A nanobody against a bacterial XRE family transcriptional regulator

A glutamate sits in a loop of this XRE family transcriptional regulator, beside a helical surface of leucines, other hydrophobic residues and arginines. How should a nanobody meet it? All structures and binding effects here are computed, not measured, and may be mistaken.

Target: MMDLIDIHLGRRLRRRRRILGLTQQQLAGACGVRFQQIQKYECAANRMSAARLWQLAEVLEVPVSYFYEGLGQDSNADKEPEPPEPYQGKETKDLIQAFYSLSERPRQRLLDLAKSLNETDSDVVGHAFP

Starting nanobody: EVQLVESGGGLVQAGGSLRLSCAASGFTFSKLVPYWYRQAPGKEREWVAAILPRGTTFYADSVKGRFTISRDNSKNTVYLQMNSLKPEDTAVYYCNVRRIRGGIITADYWGQGTQVTVSS

Predicted complex (target, then binder):
């Protein structure tokens, strides 16, 4: 029962719940289900039906598309990146605010720059010896 | 400039009621997520309630059924109706407003707090 899509939906559910500061029990109460059901969705032990996804989207006040963001490789300007871990300092908050004040193309370019500056060695041409 | 101003605190007898208000200025309130927190003397600040932009509410177990959070977006104001108050509810109550984008908190504003004292 470990479909990659179900895992992704469960991670998106957990992410939204946690950033709102909610327990699984609090979310389950709002949905009229037992908390074990939320737990199983978040770990992909149960699949979420389309009707359930709609209900969760309504309760968490996100579009249904929220749960699918990040599937595949393509980023777009409308999609906000998931942070690898929370950042709490003033510098981090300022950076995030500045980042999201940019339009799509400059945001992507800034990400690309940050990745290149963080590399410890030139990728030995990545793979090709030209 | 963004400001949050809490009001409505005071001294009340156990079993009584108070209504707290949090008025926001300097930003558009409708897409933000307001929270109420409280901090009793010598204790950590604790989460009390939250209301999402479209009105969905959540409560800490300790206040569920007694407290009601609400919002009026036309007045940029969040309310906390506190009923059946107990001495354990004595605390400074803080309004907190967050902007959440892409799973990250991108703005986090706090008021100065309003004292609620519940006498036995």
């Amino acid at each position: 029962m470990m479909d990659l899509i179900d895992i992704h939906l469960g991670r998106r559910l957990r992410r939204r719940r946690r950033i709102l500061g909610l327990t699984q029990q609090q979310l389950a109460g709002a949905c009229g289900v037992r908390f074990q059901q939320i737990q199983k969705y978040e770990c992909a032990a149960n699949r979420m039906s389309a009707a359930r996804l709609w209900q969760l989207a309504e309760v968490l006040e996100v579009p249904v598309s929220y749960f699918y963001e990040g599937l595949g490789q393509d980023s777009n300007a409308d999609k906000e990146p998931e942070p690898p871990e929370p950042y709490q300092g003033k510098e981090t908050k300022d950076l995030i605010q500045a980042f999201y004040s940019l339009s799509e193309r400059p945001r992507q370019r800034l990400l690309d720059l940050a990745k290149s500056l963080n590399e410890t060695d030139s990728d030995v041409v990545g793979h090709a010896f030209p | 400039e963004v400001q949050l101003v809490e009001s409505g605190g005071g001294l009340v007898q156990a079993g009584g009621s108070l209504r707290l208000s949090c008025a926001a200025s300097g930003f558009t309130f409708s897409k933000l997520v307001p929270y109420w927190y409280r901090q009793a003397p010598g204790k950590e600040r604790e989460w009390v309630a939250a209301i999402l932009p479209r009105g969905t509410t959540f409560y800490a177990d300790s206040v569920k059924g007694r407290f009601t959070i609400s919002r009026d977006n036309s007045k940029n104001t969040v309310y906390l109706q506190m009923n059946s108050l107990k001495p354990e509810d004595t605390a400074v109550y803080y309004c907190n407003v967050r902007r959440i984008r892409g799973g990250i908190i991108t703005a986090d504003y706090w008021g100065q707090g309003t004292q609620v004292t519940v006498s036995s």

Numbering is sequential along each chain, with no antibody scheme. The glutamate is target Glu61, initially held by the binder's CDR2, while CDR3 rests on target Ile19. Each step mutates the parent, the best design so far, which stays unless a replacement is named.

Step 1. Problem: What does L52Y+I105T do? Solution: Predicted affinity falls sharply. Binder Leu52 in CDR2 lies against target Leu20, Leu60 and Glu61, and binder Ile105 in CDR3 against target Ile19. The variant cannot be placed reliably. Tyrosine may crowd the first site, or threonine may offer the second too little hydrophobic surface.

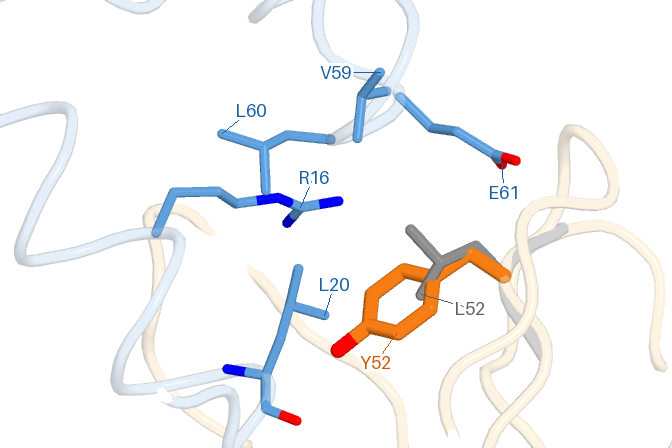
L52Y near target Leu20, Leu60 and Glu61, with the old side chain gray, the new one orange and target residues blue. In every panel, a dashed line is a polar contact in that particular model; some don't hold up in repeat predictions, and the text doesn't count them.

Step 2. Problem: How does R54H+T56M+R101K+T106V fare? Solution: It is predicted to weaken binding greatly. In the parent, binder Arg54 and Thr56 both hydrogen-bond to target Glu61, while CDR3 positions 101 and 106 make little or no contact. No dependable pose emerges, but methionine lacks threonine's hydroxyl, making CDR2 the likelier cause.

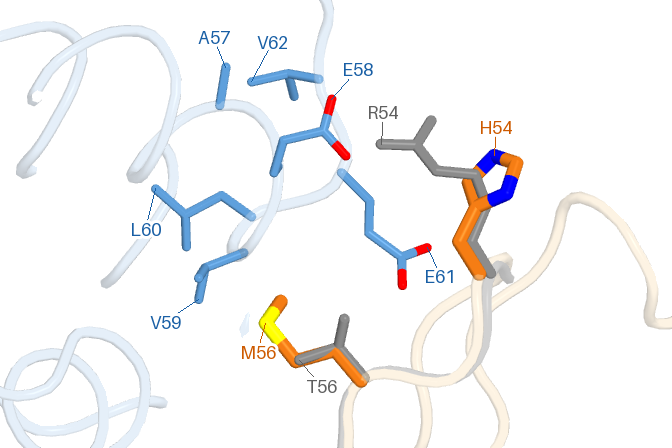
R54H+T56M beside target Val59, Leu60 and Glu61.

Step 3. Problem: What about the conservative pair L52V+R54K? Solution: Predicted affinity is lower, and the binding position becomes uncertain. Valine may not reach target Leu20 and Leu60 as leucine does, and lysine, though still positive, may fit differently against target Glu61.

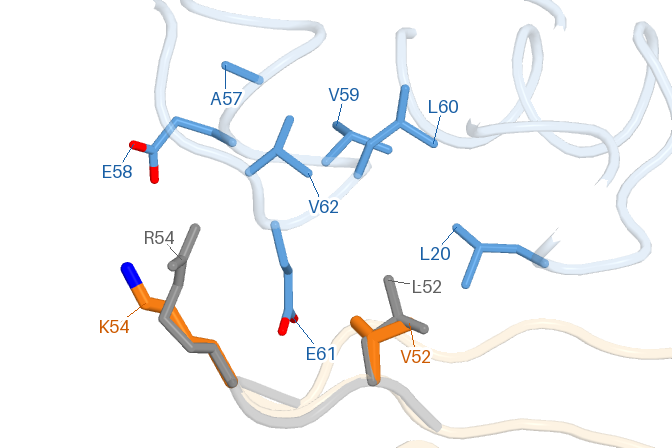
L52V+R54K near target Leu20, Leu60 and Glu61.

Step 4. Problem: What follows from F58S+G103S? Solution: The modelled interaction gets weaker. Binder Phe58 in CDR2 covers target Leu22, Ala30 and Val59, whereas serine only grazes that area. The binder shifts, and its Thr56 loses its bonds to target Glu61. In CDR3, the new Ser103 hydrogen-bonds to target Arg15, apparently without making up the loss.

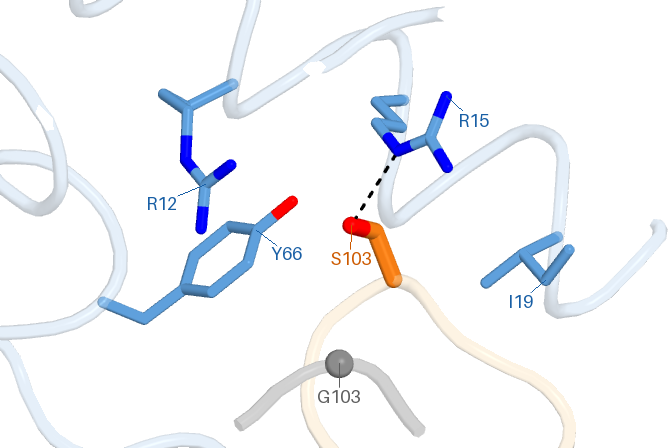
G103S among target Arg12, Arg15, Ile19 and Tyr66.

Step 5. Problem: What is the effect of P34L+D108S? Solution: Predicted affinity rises, and this becomes the parent. Binder position 34 in CDR1 has no lasting contact before or after, and Ser108 in CDR3 merely brushes target Tyr100. The pose moves, but the contacts do not explain the gain.

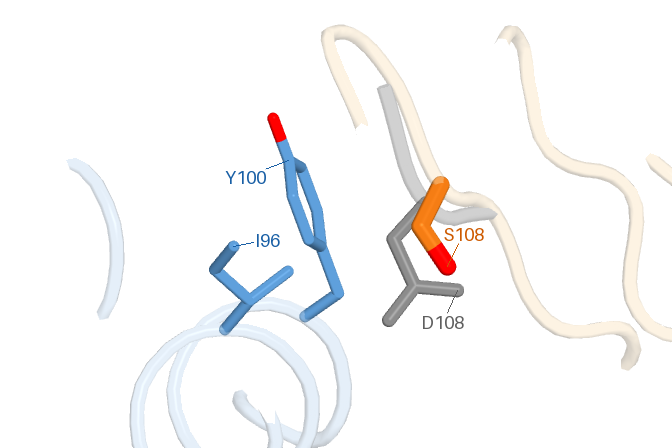
D108S near target Ile96 and Tyr100.

Step 6. Problem: Where does P53R+R99E+I104E+I105P lead? Solution: The combination is predicted to be harmful. In a shifted pose, binder Glu104 gains a salt bridge to target Arg15, Pro105 keeps the contact with target Ile19, and Glu99 has no steady partner. However, binder Arg53 lands near target Arg16, and repulsion may outweigh the new bridge.

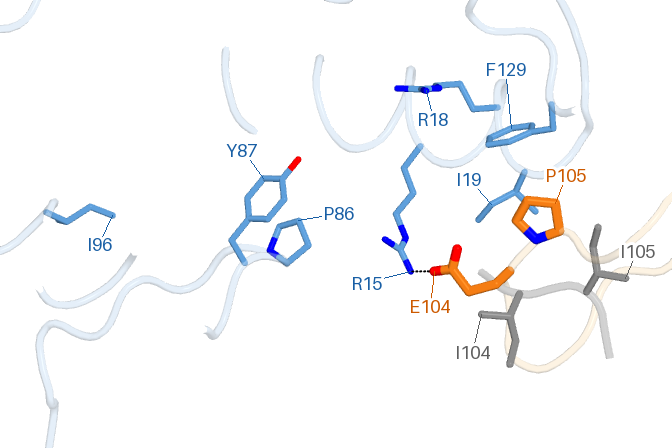
I104E+I105P near target Arg15, Arg18 and Ile19.

Step 7. Problem: What happens with G102Q+S108G in CDR3? Solution: Predicted affinity is far lower. Neither new residue holds the target, and the binder moves, gaining hydrogen bonds to the backbone of target Glu61 and Gly29. Contacts leave the loss unexplained; moving a glycine may alter the loop's shape.

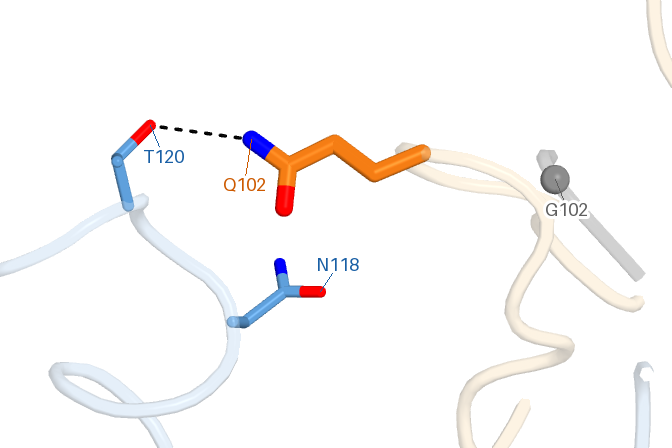
G102Q with target Asn118 and Thr120.

Step 8. Problem: How does P53T+I105L compare? Solution: It is predicted to be harmless, though no improvement, so the parent stays. Binder Thr53 adds hydrogen bonds to target Glu61, while Leu105 touches target Ile19 more lightly than isoleucine does. The effects may cancel, or both may be small.

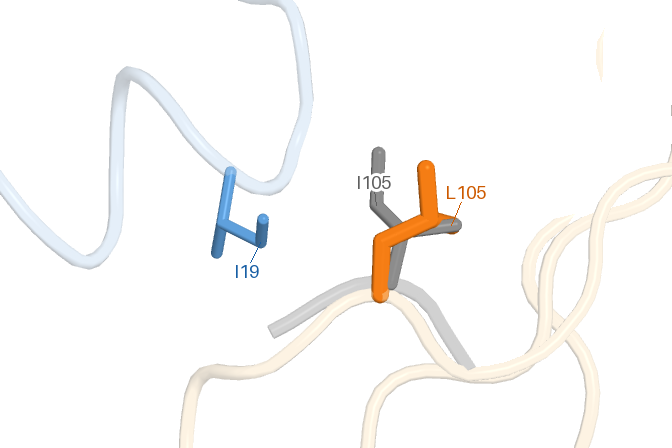
I105L beside target Ile19.

Step 9. Problem: And F58Q+I105L? Solution: The modelled interaction gets much weaker, with no trustworthy pose. Since I105L is tolerated in step 8, suspicion falls on F58Q. Like serine earlier, polar glutamine probably cannot replace an aromatic ring over target Leu22, Ala30 and Val59.

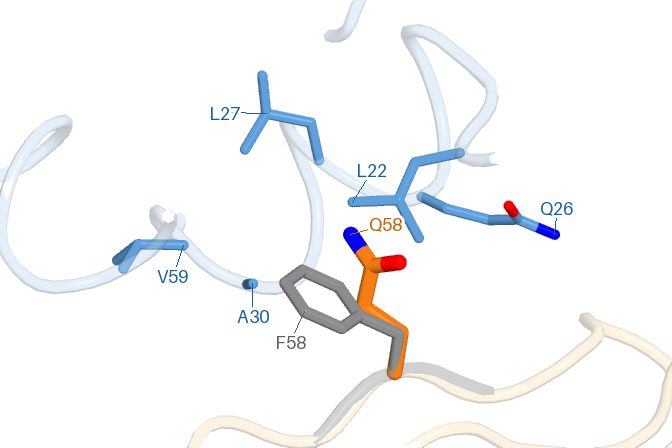
F58Q facing target Leu22, Ala30 and Val59.

Step 10. Problem: What does R98Q+R99E do in CDR3? Solution: Predicted affinity falls. Neither binder position engages the target steadily, before or after. The pose shifts and binder Arg54 gains a hydrogen bond to the backbone of target Glu61, so the contacts offer no clear reason.

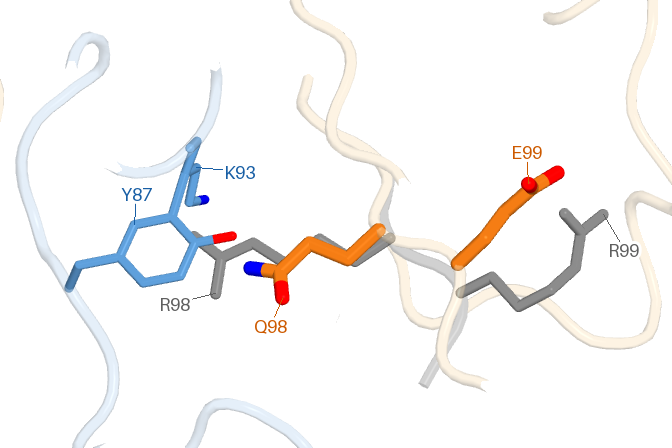
R98Q+R99E with target Tyr87 and Lys93.

Step 11. Problem: How does L52M+R54Y+T56L+I104L perform? Solution: It is predicted to weaken binding severely, and no convincing complex forms. This parent's Arg54 makes a salt bridge with target Glu61, which tyrosine cannot, and Leu56 has no hydroxyl to offer. These losses plausibly matter more than the hydrophobic swaps at binder positions 52 and 104.

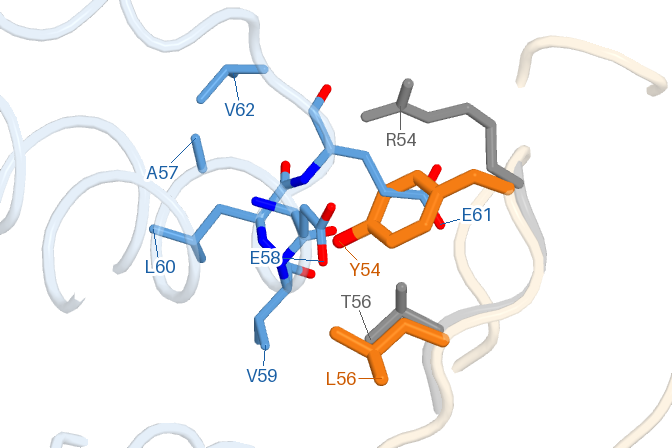
R54Y+T56L beside target Val59, Glu61 and Val62.

Step 12. Problem: What comes of I100W+G102F in CDR3? Solution: Predicted affinity drops steeply. Binder Ile100 nestles against target Ile19 and Leu20, while Gly102 has no regular partner. The variant's placement is unreliable; large rings may crowd the surface or distort the loop.

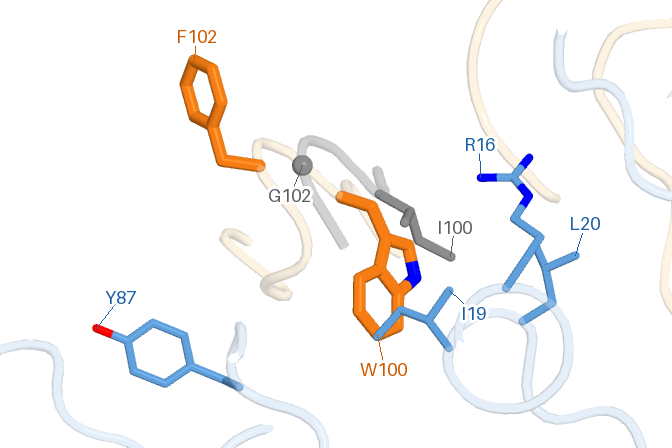
I100W+G102F near target Arg16, Ile19 and Leu20.

Step 13. Problem: What about R101S+G103E in the same loop? Solution: The pair is predicted to strengthen binding, and is carried forward as the parent. Where glycine only skims target Ile19, binder Glu103 forms salt bridges with target Arg12 and Arg15. Binder position 101 still lacks steady contact, though removing its positive charge could also help near these arginines.

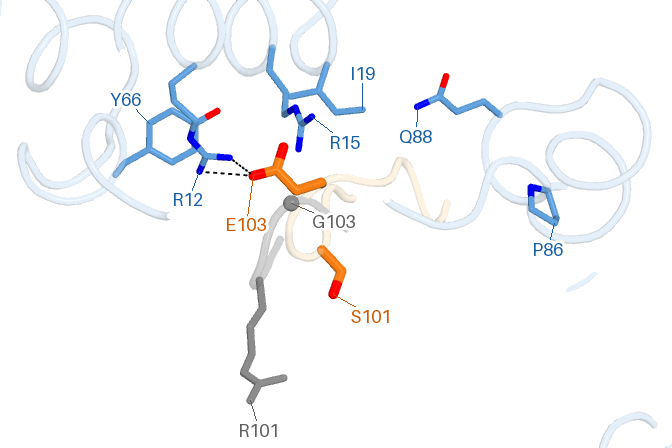
R101S+G103E with target Arg12, Arg15 and Tyr66.

Step 14. Problem: What does R54P+G55S+S108T+Y109F bring? Solution: Predicted affinity is much lower, and the pose is unresolved. Binder Arg54 and Gly55 both bond to target Glu61 through their backbones. Proline lacks both the backbone NH and the charge, and serine may resist a turn that suits glycine. Binder positions 108 and 109, scarcely in contact, seem less likely causes.

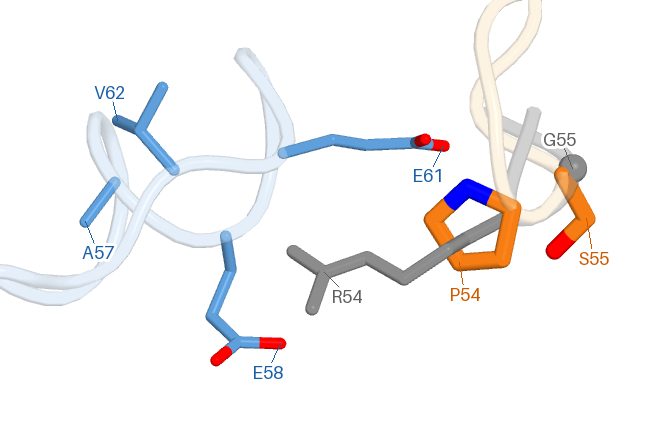
R54P+G55S beside target Glu61 and Val62.

Step 15. Problem: How does A107L+S108D fare? Solution: Predicted affinity is essentially unchanged, and the parent is retained. Neither new CDR3 residue holds the target, although binder Ile104 now leans on target Ile96. Restoring Asp108 at no net cost cautions against crediting D108S alone in step 5.

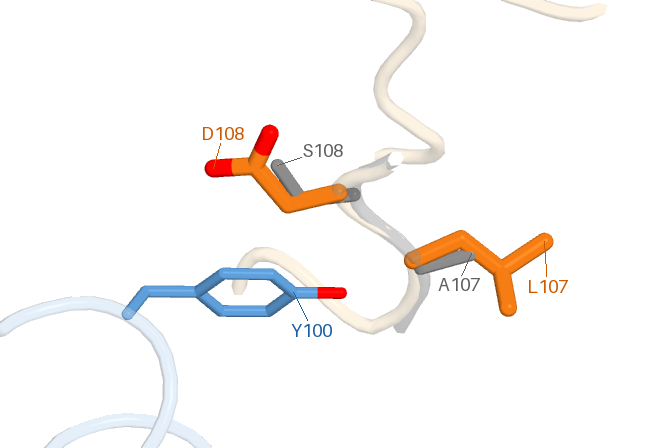
A107L+S108D near target Tyr100.

Step 16. Problem: What is the result of K31R+Y35Q+N96Y+R99E? Solution: The modelled interaction gets stronger, giving a new parent. In CDR1, binder position 35 gives up its hydrogen bond to the backbone of target Leu20, and the other three mutated residues make no steady contact. As the pose shifts, binder Arg98 bonds to the backbone of target Arg18 and Ile19, and Glu103 to target Tyr66, while Arg54 loses its salt bridge. The benefit seems indirect and cannot be assigned to one mutation. R99E also appears in steps 6 and 10, so its setting may matter.

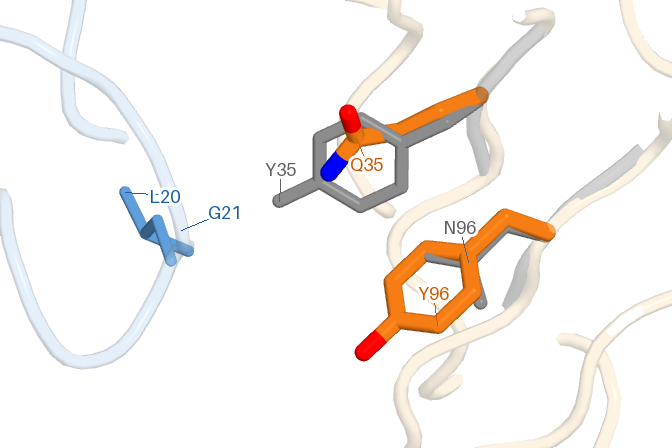
Y35Q+N96Y near target Leu20 and Gly21.

The best design carries K31R+P34L+Y35Q+N96Y+R99E+R101S+G103E+D108S. Its modelled interface is confident, and its predicted affinity is far higher than at the start.

Final nanobody: EVQLVESGGGLVQAGGSLRLSCAASGFTFSRLVLQWYRQAPGKEREWVAAILPRGTTFYADSVKGRFTISRDNSKNTVYLQMNSLKPEDTAVYYCYVREISGEIITASYWGQGTQVTVSS

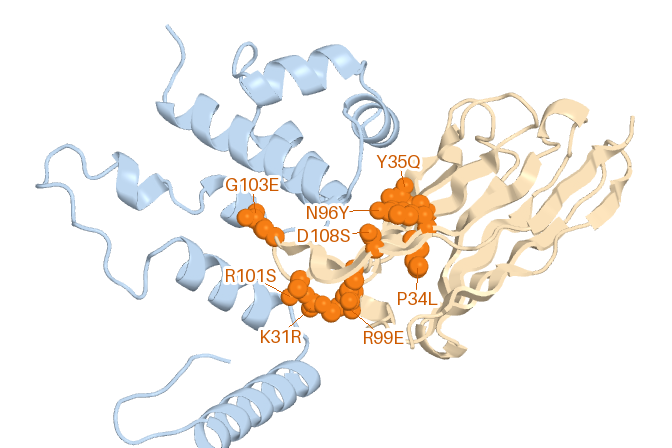
The final complex, target pale blue and binder pale orange, with side chains that differ from the start as orange spheres.

What, then, does this target want? The predictions favor a CDR2 that surrounds target Glu61 with hydrogen bonds, from the backbones of binder Arg54, Gly55 and Thr56 and from the threonine hydroxyl. They favor hydrophobic cover alongside: binder Leu52 on target Leu20 and Leu60, and Phe58 on target Leu22, Ala30 and Val59. Framework Trp47, never varied, rests on target Gln26. In CDR3 they favor Ile100 against target Ile19, Arg98 reaching the target backbone, and an acidic residue at 103 facing target Arg12, Arg15 and Tyr66.

Although mutations were only tried in groups, the predictions argue against polar residues at binder position 58, replacing Leu52 or residues 54 to 56, large rings at 100 and 102 together, and positive charge near target Arg16.